# Substitutions in a minibinder against a Stage 0 sporulation protein A homolog

The target is a Stage 0 sporulation protein A homolog from Eubacteriales, possibly a single domain of it. The site spans largely hydrophobic strands and neighboring helices and loops, with several charged residues.

Target sequence: MEDSKISVLIADDNKEFCSILNDYLLNQKDIVVTGIAKDGREALQLIQERKPDLVVLDIIMPHLDGLGVLEQLNTLDIEKIPRVIILVRV

Starting 90-residue minibinder: STEEAEERVASIIAEKLAERNGVDIEEARREVENDPEYQDVIRRLRRSKIPVRPLAIFPAGDGFTVIFAADPRDDGDPREPFFIRFRRRR

The predicted pose of the binder on its target:
């Protein structure tokens, strides 16, 4: 089996949500979770290190929120810019 | 494709994080449209000129979760009729 999975990074400071989402995504044969970030700075670091295909990004996070992450992705000269799924919990 | 993967991840999030409810998009829009935290997120997204495409709206707990797709490399299109339709209800 070739390793042609879609790589996903989860960026959310809610540990329960991250655990649940990670478990469900791991049940998908064509999806792999390459990292979990608890704030925006960690998310940016992991995006640059792990080069995920997708990022699940919560807007409300400590230090650098999700909008800050998106703005940095738009301005940084990084090799691979992921697509982003934005969560807004209200 | 990556776009298909986005939609599948969003569907997994919608199914796994919310109770199984029939999709009542009009009721969800009405309640979300009036939420001040949601309005603040929309204003910030518009200010950042990040193009977003709504993928799902579902009830979760006492409120709602809204899932968007975003592409940080796109120069953005602040003309997102879906969001403006929410605001134009008077």
């Amino acid at each position: 089996m070739e390793d042609s999975k879609i790589s996903v990074l989860i960026a959310d400071d809610n540990k329960e949500f991250c655990s649940i989402l990670n478990d469900y995504l791991l049940n998908q044969k064509d999806i792999v979770v390459t990292g979990i970030a608890k704030d925006g700075r960690e998310a940016l670091q992991l995006i640059q290190e792990r080069k995920p295909d997708l990022v699940v990004l919560d807007i409300i996070m400590p230090h650098l929120d999700g909008l800050g992450v998106l703005e940095q992705l738009n301005t940084l000269d990084i090799e691979k810019i992921p697509r982003v799924i934005i969560l807004v919990r209200v | 494709s990556t776009e298909e993967a986005e939609e599948r991840v969003a569907s997994i999030i919608a199914e796994k994080l919310a109770e199984r409810n029939g999709v009542d998009i009009e009721e969800a829009r009405r309640e979300v449209e009036n939420d001040p935290e949601y309005q603040d997120v929309i204003r910030r997204l518009r200010r950042s000129k990040i193009p977003v495409r709504p993928l799902a709206i579902f009830p979760a707990g006492d409120g709602f979760t809204v899932i968007f797709a975003a592409d940080p490399r796109d120069d953005g299109d602040p003309r997102e009729p879906f969001f403006i339709r929410f605001r134009r209800r008077r």

All structures and binding effects described here are computed rather than measured. Each mutant is made from, and compared with, the best design so far; substitutions always refer to the binder.

## I50M

What happens when methionine replaces a loop isoleucine?

Result: Predicted binding is essentially unchanged, so Ile50 stays. Either side chain rests against target Leu70, suggesting that this contact accepts both branched and flexible hydrophobic residues.

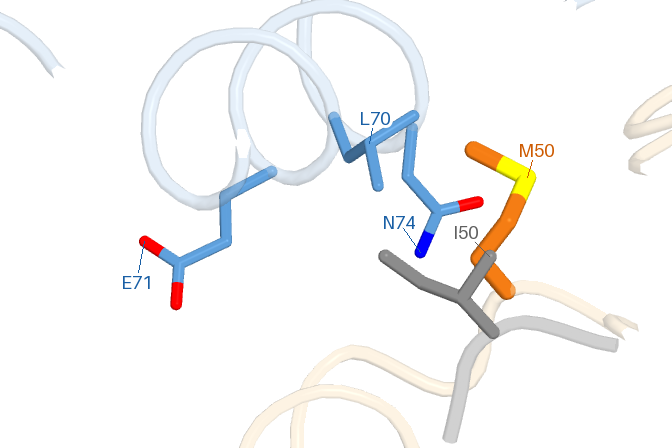
I50M, with the old side chain gray, the new one orange, and target Leu70, Glu71 and Asn74 blue. Each close-up shows one of several predicted models, with close polar atoms joined by dashes; the text goes by what most predictions agree on, which may be fewer bonds.

## V66H/A70K

How do histidine and lysine fare in the binder's second strand?

Result: Predicted binding is about the same, and neither is kept. The pose shifts, and binder positions 64, 66 and 70 lose their backbone hydrogen bonds to the target. New contacts with target Ile20, Val88 and Asn74 may compensate.

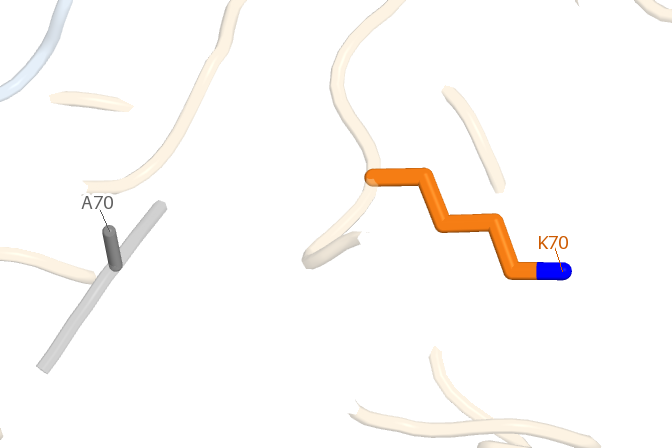
A70K, with the old binder overlaid on the new pose and no target residue close enough to draw.

## E3Y/E6K/L45N

What follows from replacing two glutamates near the N-terminus and a third-helix leucine?

Result: The mutant is a poorer predicted binder and is dropped. Binder Glu6 normally forms a salt bridge with target Arg83, while binder Leu45 meets target Leu67. No reliable pose emerges, but charge repulsion and lost hydrophobic contact are plausible causes.

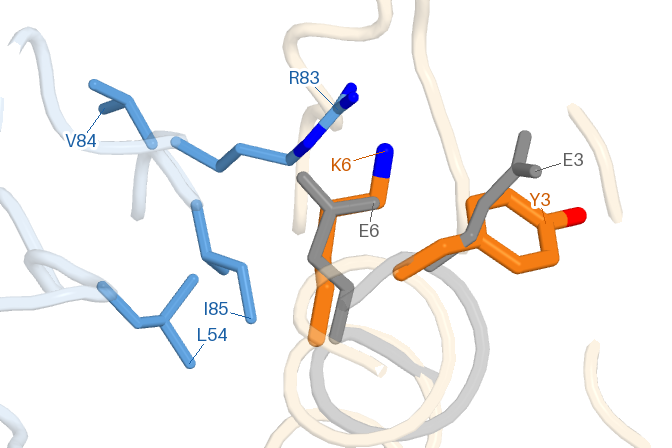
E6K and E3Y beside target Leu54, Arg83, Val84 and Ile85.

## A69W/D71Q/P72F

What if the second strand's end and the following loop change together?

Result: The substitutions are predicted to destabilize the complex, so the starting design stays. They remove binder Asp71, which pairs with target Arg83, and binder Pro72, which nestles against target Leu73, Ile81 and Val84. The aromatic replacements may also crowd this region, although their placement is uncertain.

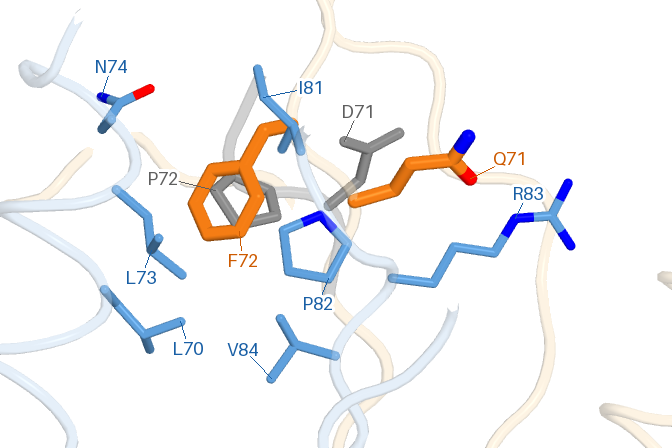
P72F and D71Q near target Leu73, Ile81, Arg83 and Val84.

## F68L

How does leucine compare with phenylalanine in the second strand?

Result: F68L is predicted to strengthen binding and is carried forward. Leucine keeps the backbone hydrogen bond and side-chain contact with target Ile86 but gives up target Val88, which binder Tyr38 now reaches. Binder Ser48 gains a hydrogen bond to target Glu71, and binder Lys16 meets target Ile20. The smaller side chain may let the surrounding surfaces settle together.

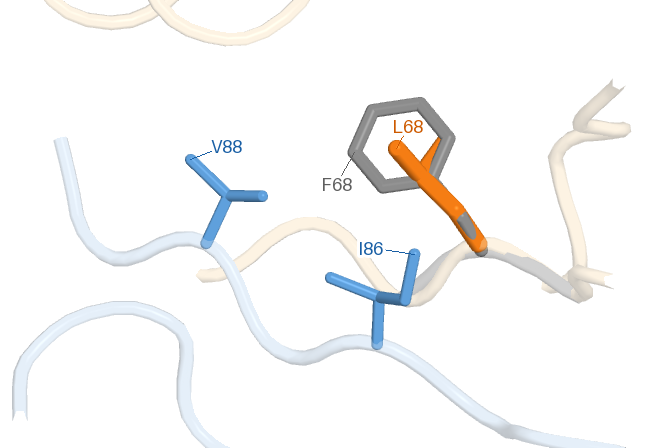
F68L beside target Ile86 and Val88.

## R8K/A10F/L68I

What comes of two first-helix substitutions combined with isoleucine at position 68?

Result: Predicted binding is reduced, and the set is discarded. Beforehand, binder Arg8 pairs with target Asp30, and binder Ala10 grazes target Ile85. Added bulk at 10 or altered branching against target Ile86 could interfere, but the pose is unresolved and no substitution is isolated.

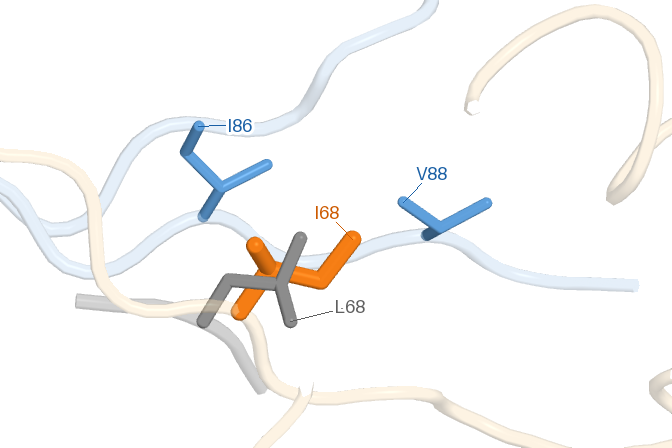
L68I beside target Ile86 and Val88.

## T65M/R73G

Does methionine in the second strand, with glycine in the next loop, make a difference?

Result: Predicted binding stays level, and the pair is not adopted. Methionine preserves threonine's contact with target Arg89, while glycine loses target Ile81 and binder Tyr38 leaves target Val88. Those lost contacts appear dispensable here.

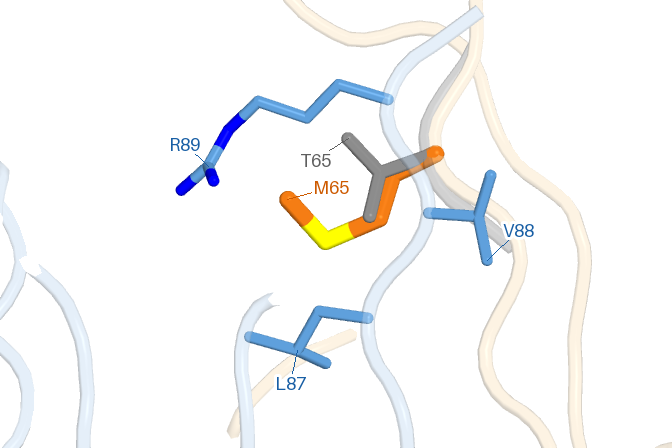
T65M alongside target Leu87, Val88 and Arg89.

## S48Y/L68W

What do aromatic residues do in the third helix and second strand?

Result: This pair is predicted to weaken binding and is set aside. It removes the serine that hydrogen-bonds to target Glu71 and the leucine facing target Ile86. The new geometry is uncertain, though crowding by tryptophan would fit leucine's advantage over phenylalanine.

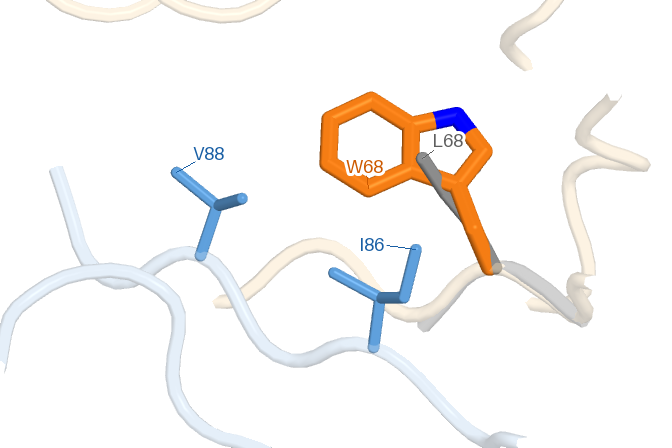
L68W beside target Ile86 and Val88.

## I13T/P72D

How does the binder respond to threonine in its first helix and aspartate in a loop?

Result: It becomes a far poorer predicted binder, and neither substitution is kept. Binder Ile13 had contacted target Phe17, Leu21 and Val56, and binder Pro72 had touched target Leu73 and Ile81. The mutant cannot be placed reliably; both patches are nonpolar, so burying polar groups there is probably costly.

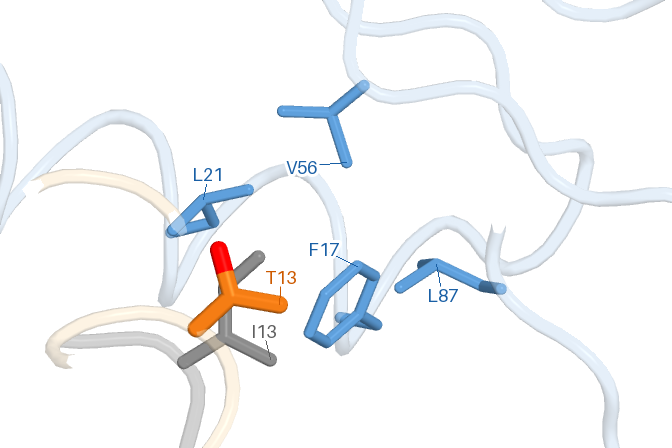
I13T among target Phe17, Leu21, Val56 and Leu87.

## G63Y/F64D

What if tyrosine and aspartate sit at the entrance to the second strand?

Result: Predicted binding is reduced, so both are dropped. Binder Gly63 originally brushes target Val90, to which binder Phe64 makes a backbone hydrogen bond. Losing glycine's flexibility and adding aspartate, a poor strand former, may disturb this pairing, though no dependable structure confirms it.

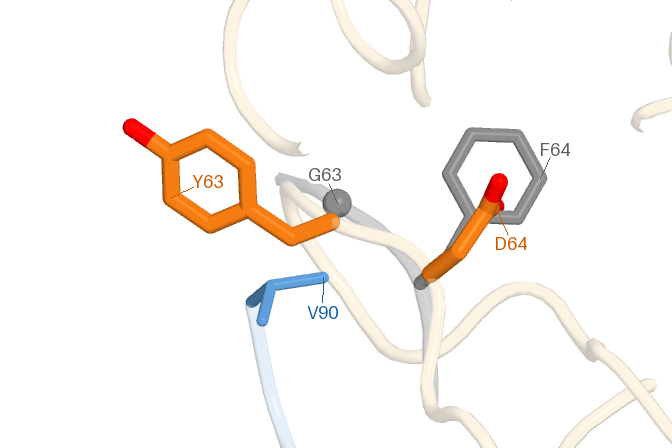
F64D and G63Y near target Val90.

## D35S/R87A

What is the effect of removing two charges from binder loops?

Result: The pair is predicted to stabilize the complex and joins the best design so far. Binder Ser35 touches target Val90 more lightly than aspartate did, and binder position 87 has no lasting contact either way. Target Ile20 switches from binder Lys16 to Leu17. These small changes do not explain the gain.

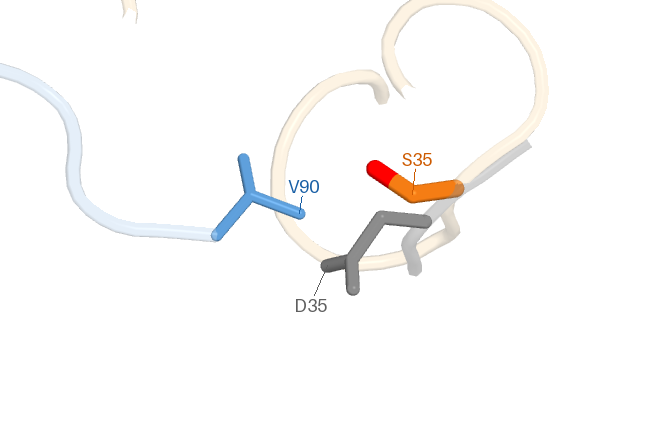
D35S near target Val90.

## K16E/V41E

How do glutamates fare in the first and third helices?

Result: They are predicted to weaken binding greatly and are rejected. Before substitution, binder Lys16 lies against target Tyr24 and binder Val41 against target Val88. No clear pose remains. Burying a charge in place of valine is a plausible penalty, but K16E may contribute.

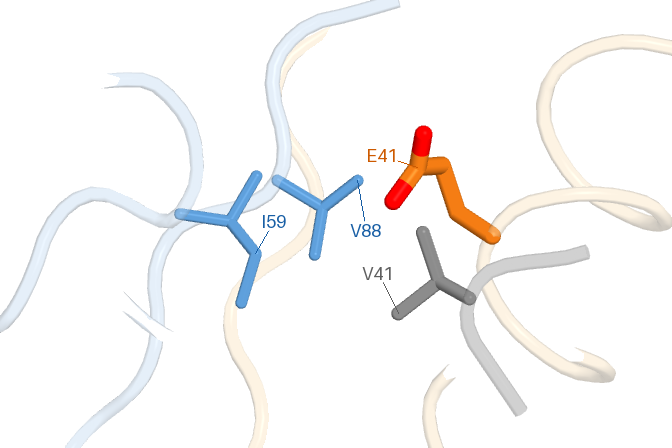
V41E beside target Ile59 and Val88.

## E19D/N34R

What follows from a shorter loop acid and an arginine in the second helix?

Result: Predicted binding is improved, and both are carried forward. Neither position contacts the target consistently, before or after. Binder Ala70 gains target Leu70 while binder Pro72 loses target Ile81, leaving the cause unclear.

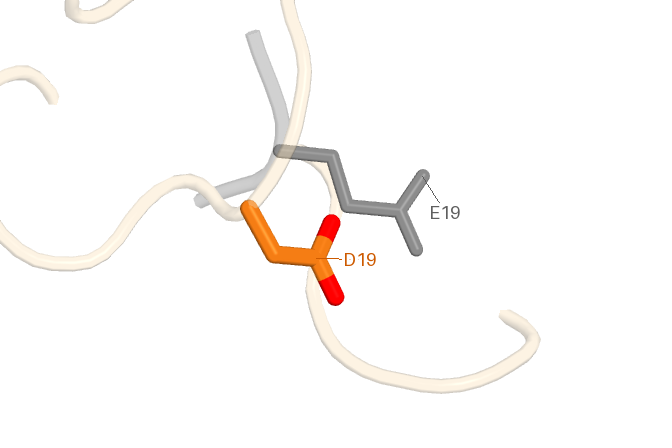
E19D, with no target residue close enough to draw.

## E3D/K16N/A60L

What happens when two loop substitutions accompany asparagine in the first helix?

Result: The mutant is a better predicted binder and becomes the best design so far. Binder Asp3 forms a salt bridge with target Arg83 that glutamate lacked. Binder Asn16 still meets target Tyr24, binder position 60 stays out of steady contact, and binder Leu17 loses target Ile20. The salt bridge may help, but its share cannot be separated.

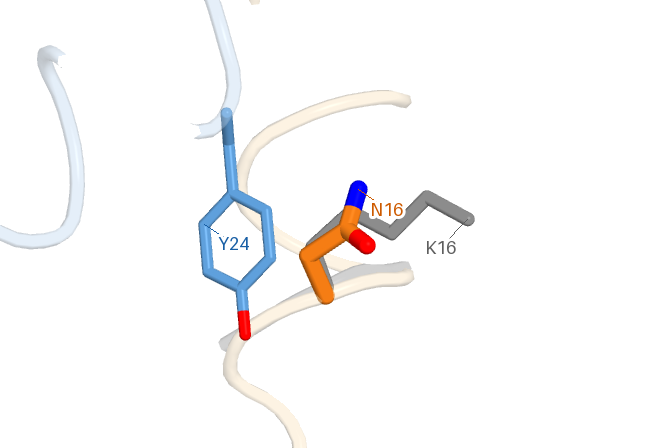
K16N beside target Tyr24.

## L45F/D77F

How do phenylalanines perform in the third helix and a loop?

Result: Predicted binding is roughly unchanged, so neither is retained. Binder Phe45 keeps leucine's contact with target Leu67 and adds target Ile59, Leu70 and Ile86, while binder Val41 loses Ile59. Binder position 77 remains unengaged. More contacts need not mean stronger predicted binding.

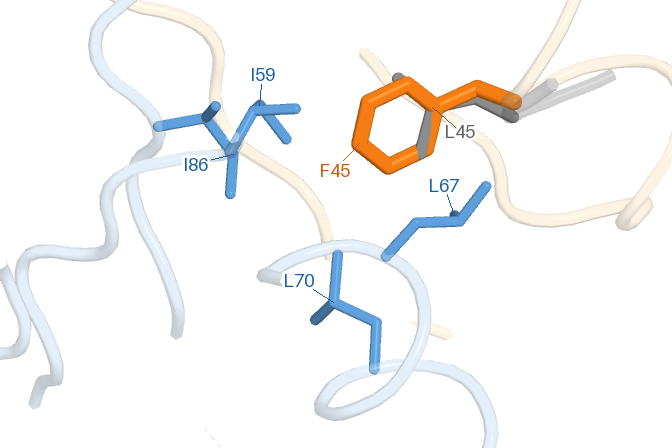
L45F among target Ile59, Leu67, Leu70 and Ile86.

## A5I/D74V

What do branched hydrophobic residues do in the first helix and a loop?

Result: Together they are predicted to strengthen binding, and both are kept. Binder Ile5 retains alanine's contact with target Ile6 and extends to target Leu54; binder position 74 makes no persistent contact in either form. Fuller hydrophobic packing is a plausible reason, although A5I is not tested alone.

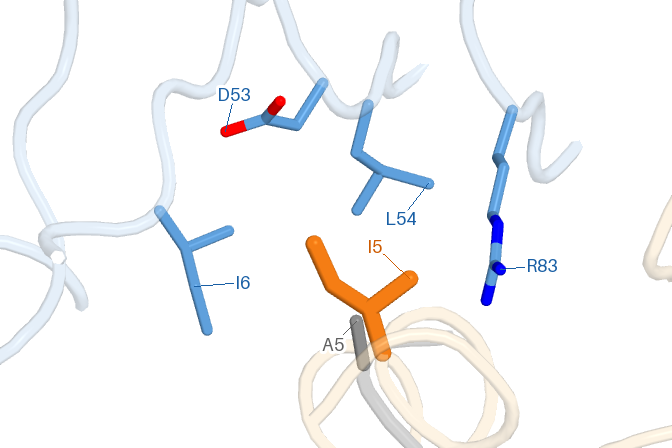
A5I near target Ile6, Asp53, Leu54 and Arg83.

## The overall best design and what the target favors

The best design combines E3D/A5I/K16N/E19D/N34R/D35S/A60L/F68L/D74V/R87A. It is a far better predicted binder than the start, with a confidently modelled interface.

Final sequence: STDEIEERVASIIAENLADRNGVDIEEARREVERSPEYQDVIRRLRRSKIPVRPLAIFPLGDGFTVILAADPRVDGDPREPFFIRFARRR

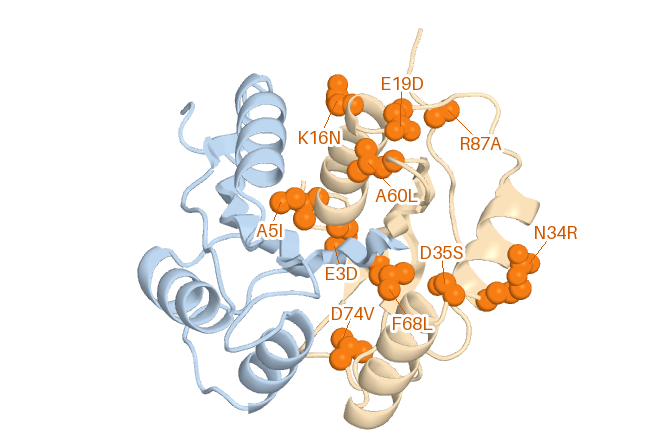
The final complex, with the target pale blue, the binder pale orange, and side chains that differ from the start as orange spheres.

The predictions favor a binder strand whose positions 64, 66, 68 and 70 make backbone hydrogen bonds with target Val90, Val88, Ile86 and Val84, although one shifted pose fares comparably without most of them. Leucine at 68 is the only improvement traced to a single substitution.

Around that strand, they favor hydrophobic side chains. Binder Ile5, Val9, Ile12, Ile13 and Leu17 cover the surface including target Ile6, Phe17, Leu21, Leu25 and Leu54. Binder Val41, Leu45, Ile50 and Pro72 meet target Ile59, Leu67, Leu70 and Leu73. Polar partners complete the interface: binder Asp3 and Glu6 for target Arg83, binder Arg8 and Arg44 for target Asp30 and Asp65, and binder Ser48 for target Glu71.

The warnings come from combined substitutions and are therefore tentative. The predictions favor avoiding polar or charged residues at binder positions 13, 41, 45, 64 and 72, a positive charge at 6, and bulky aromatics at 10, 48, 63, 68, 69 and 72.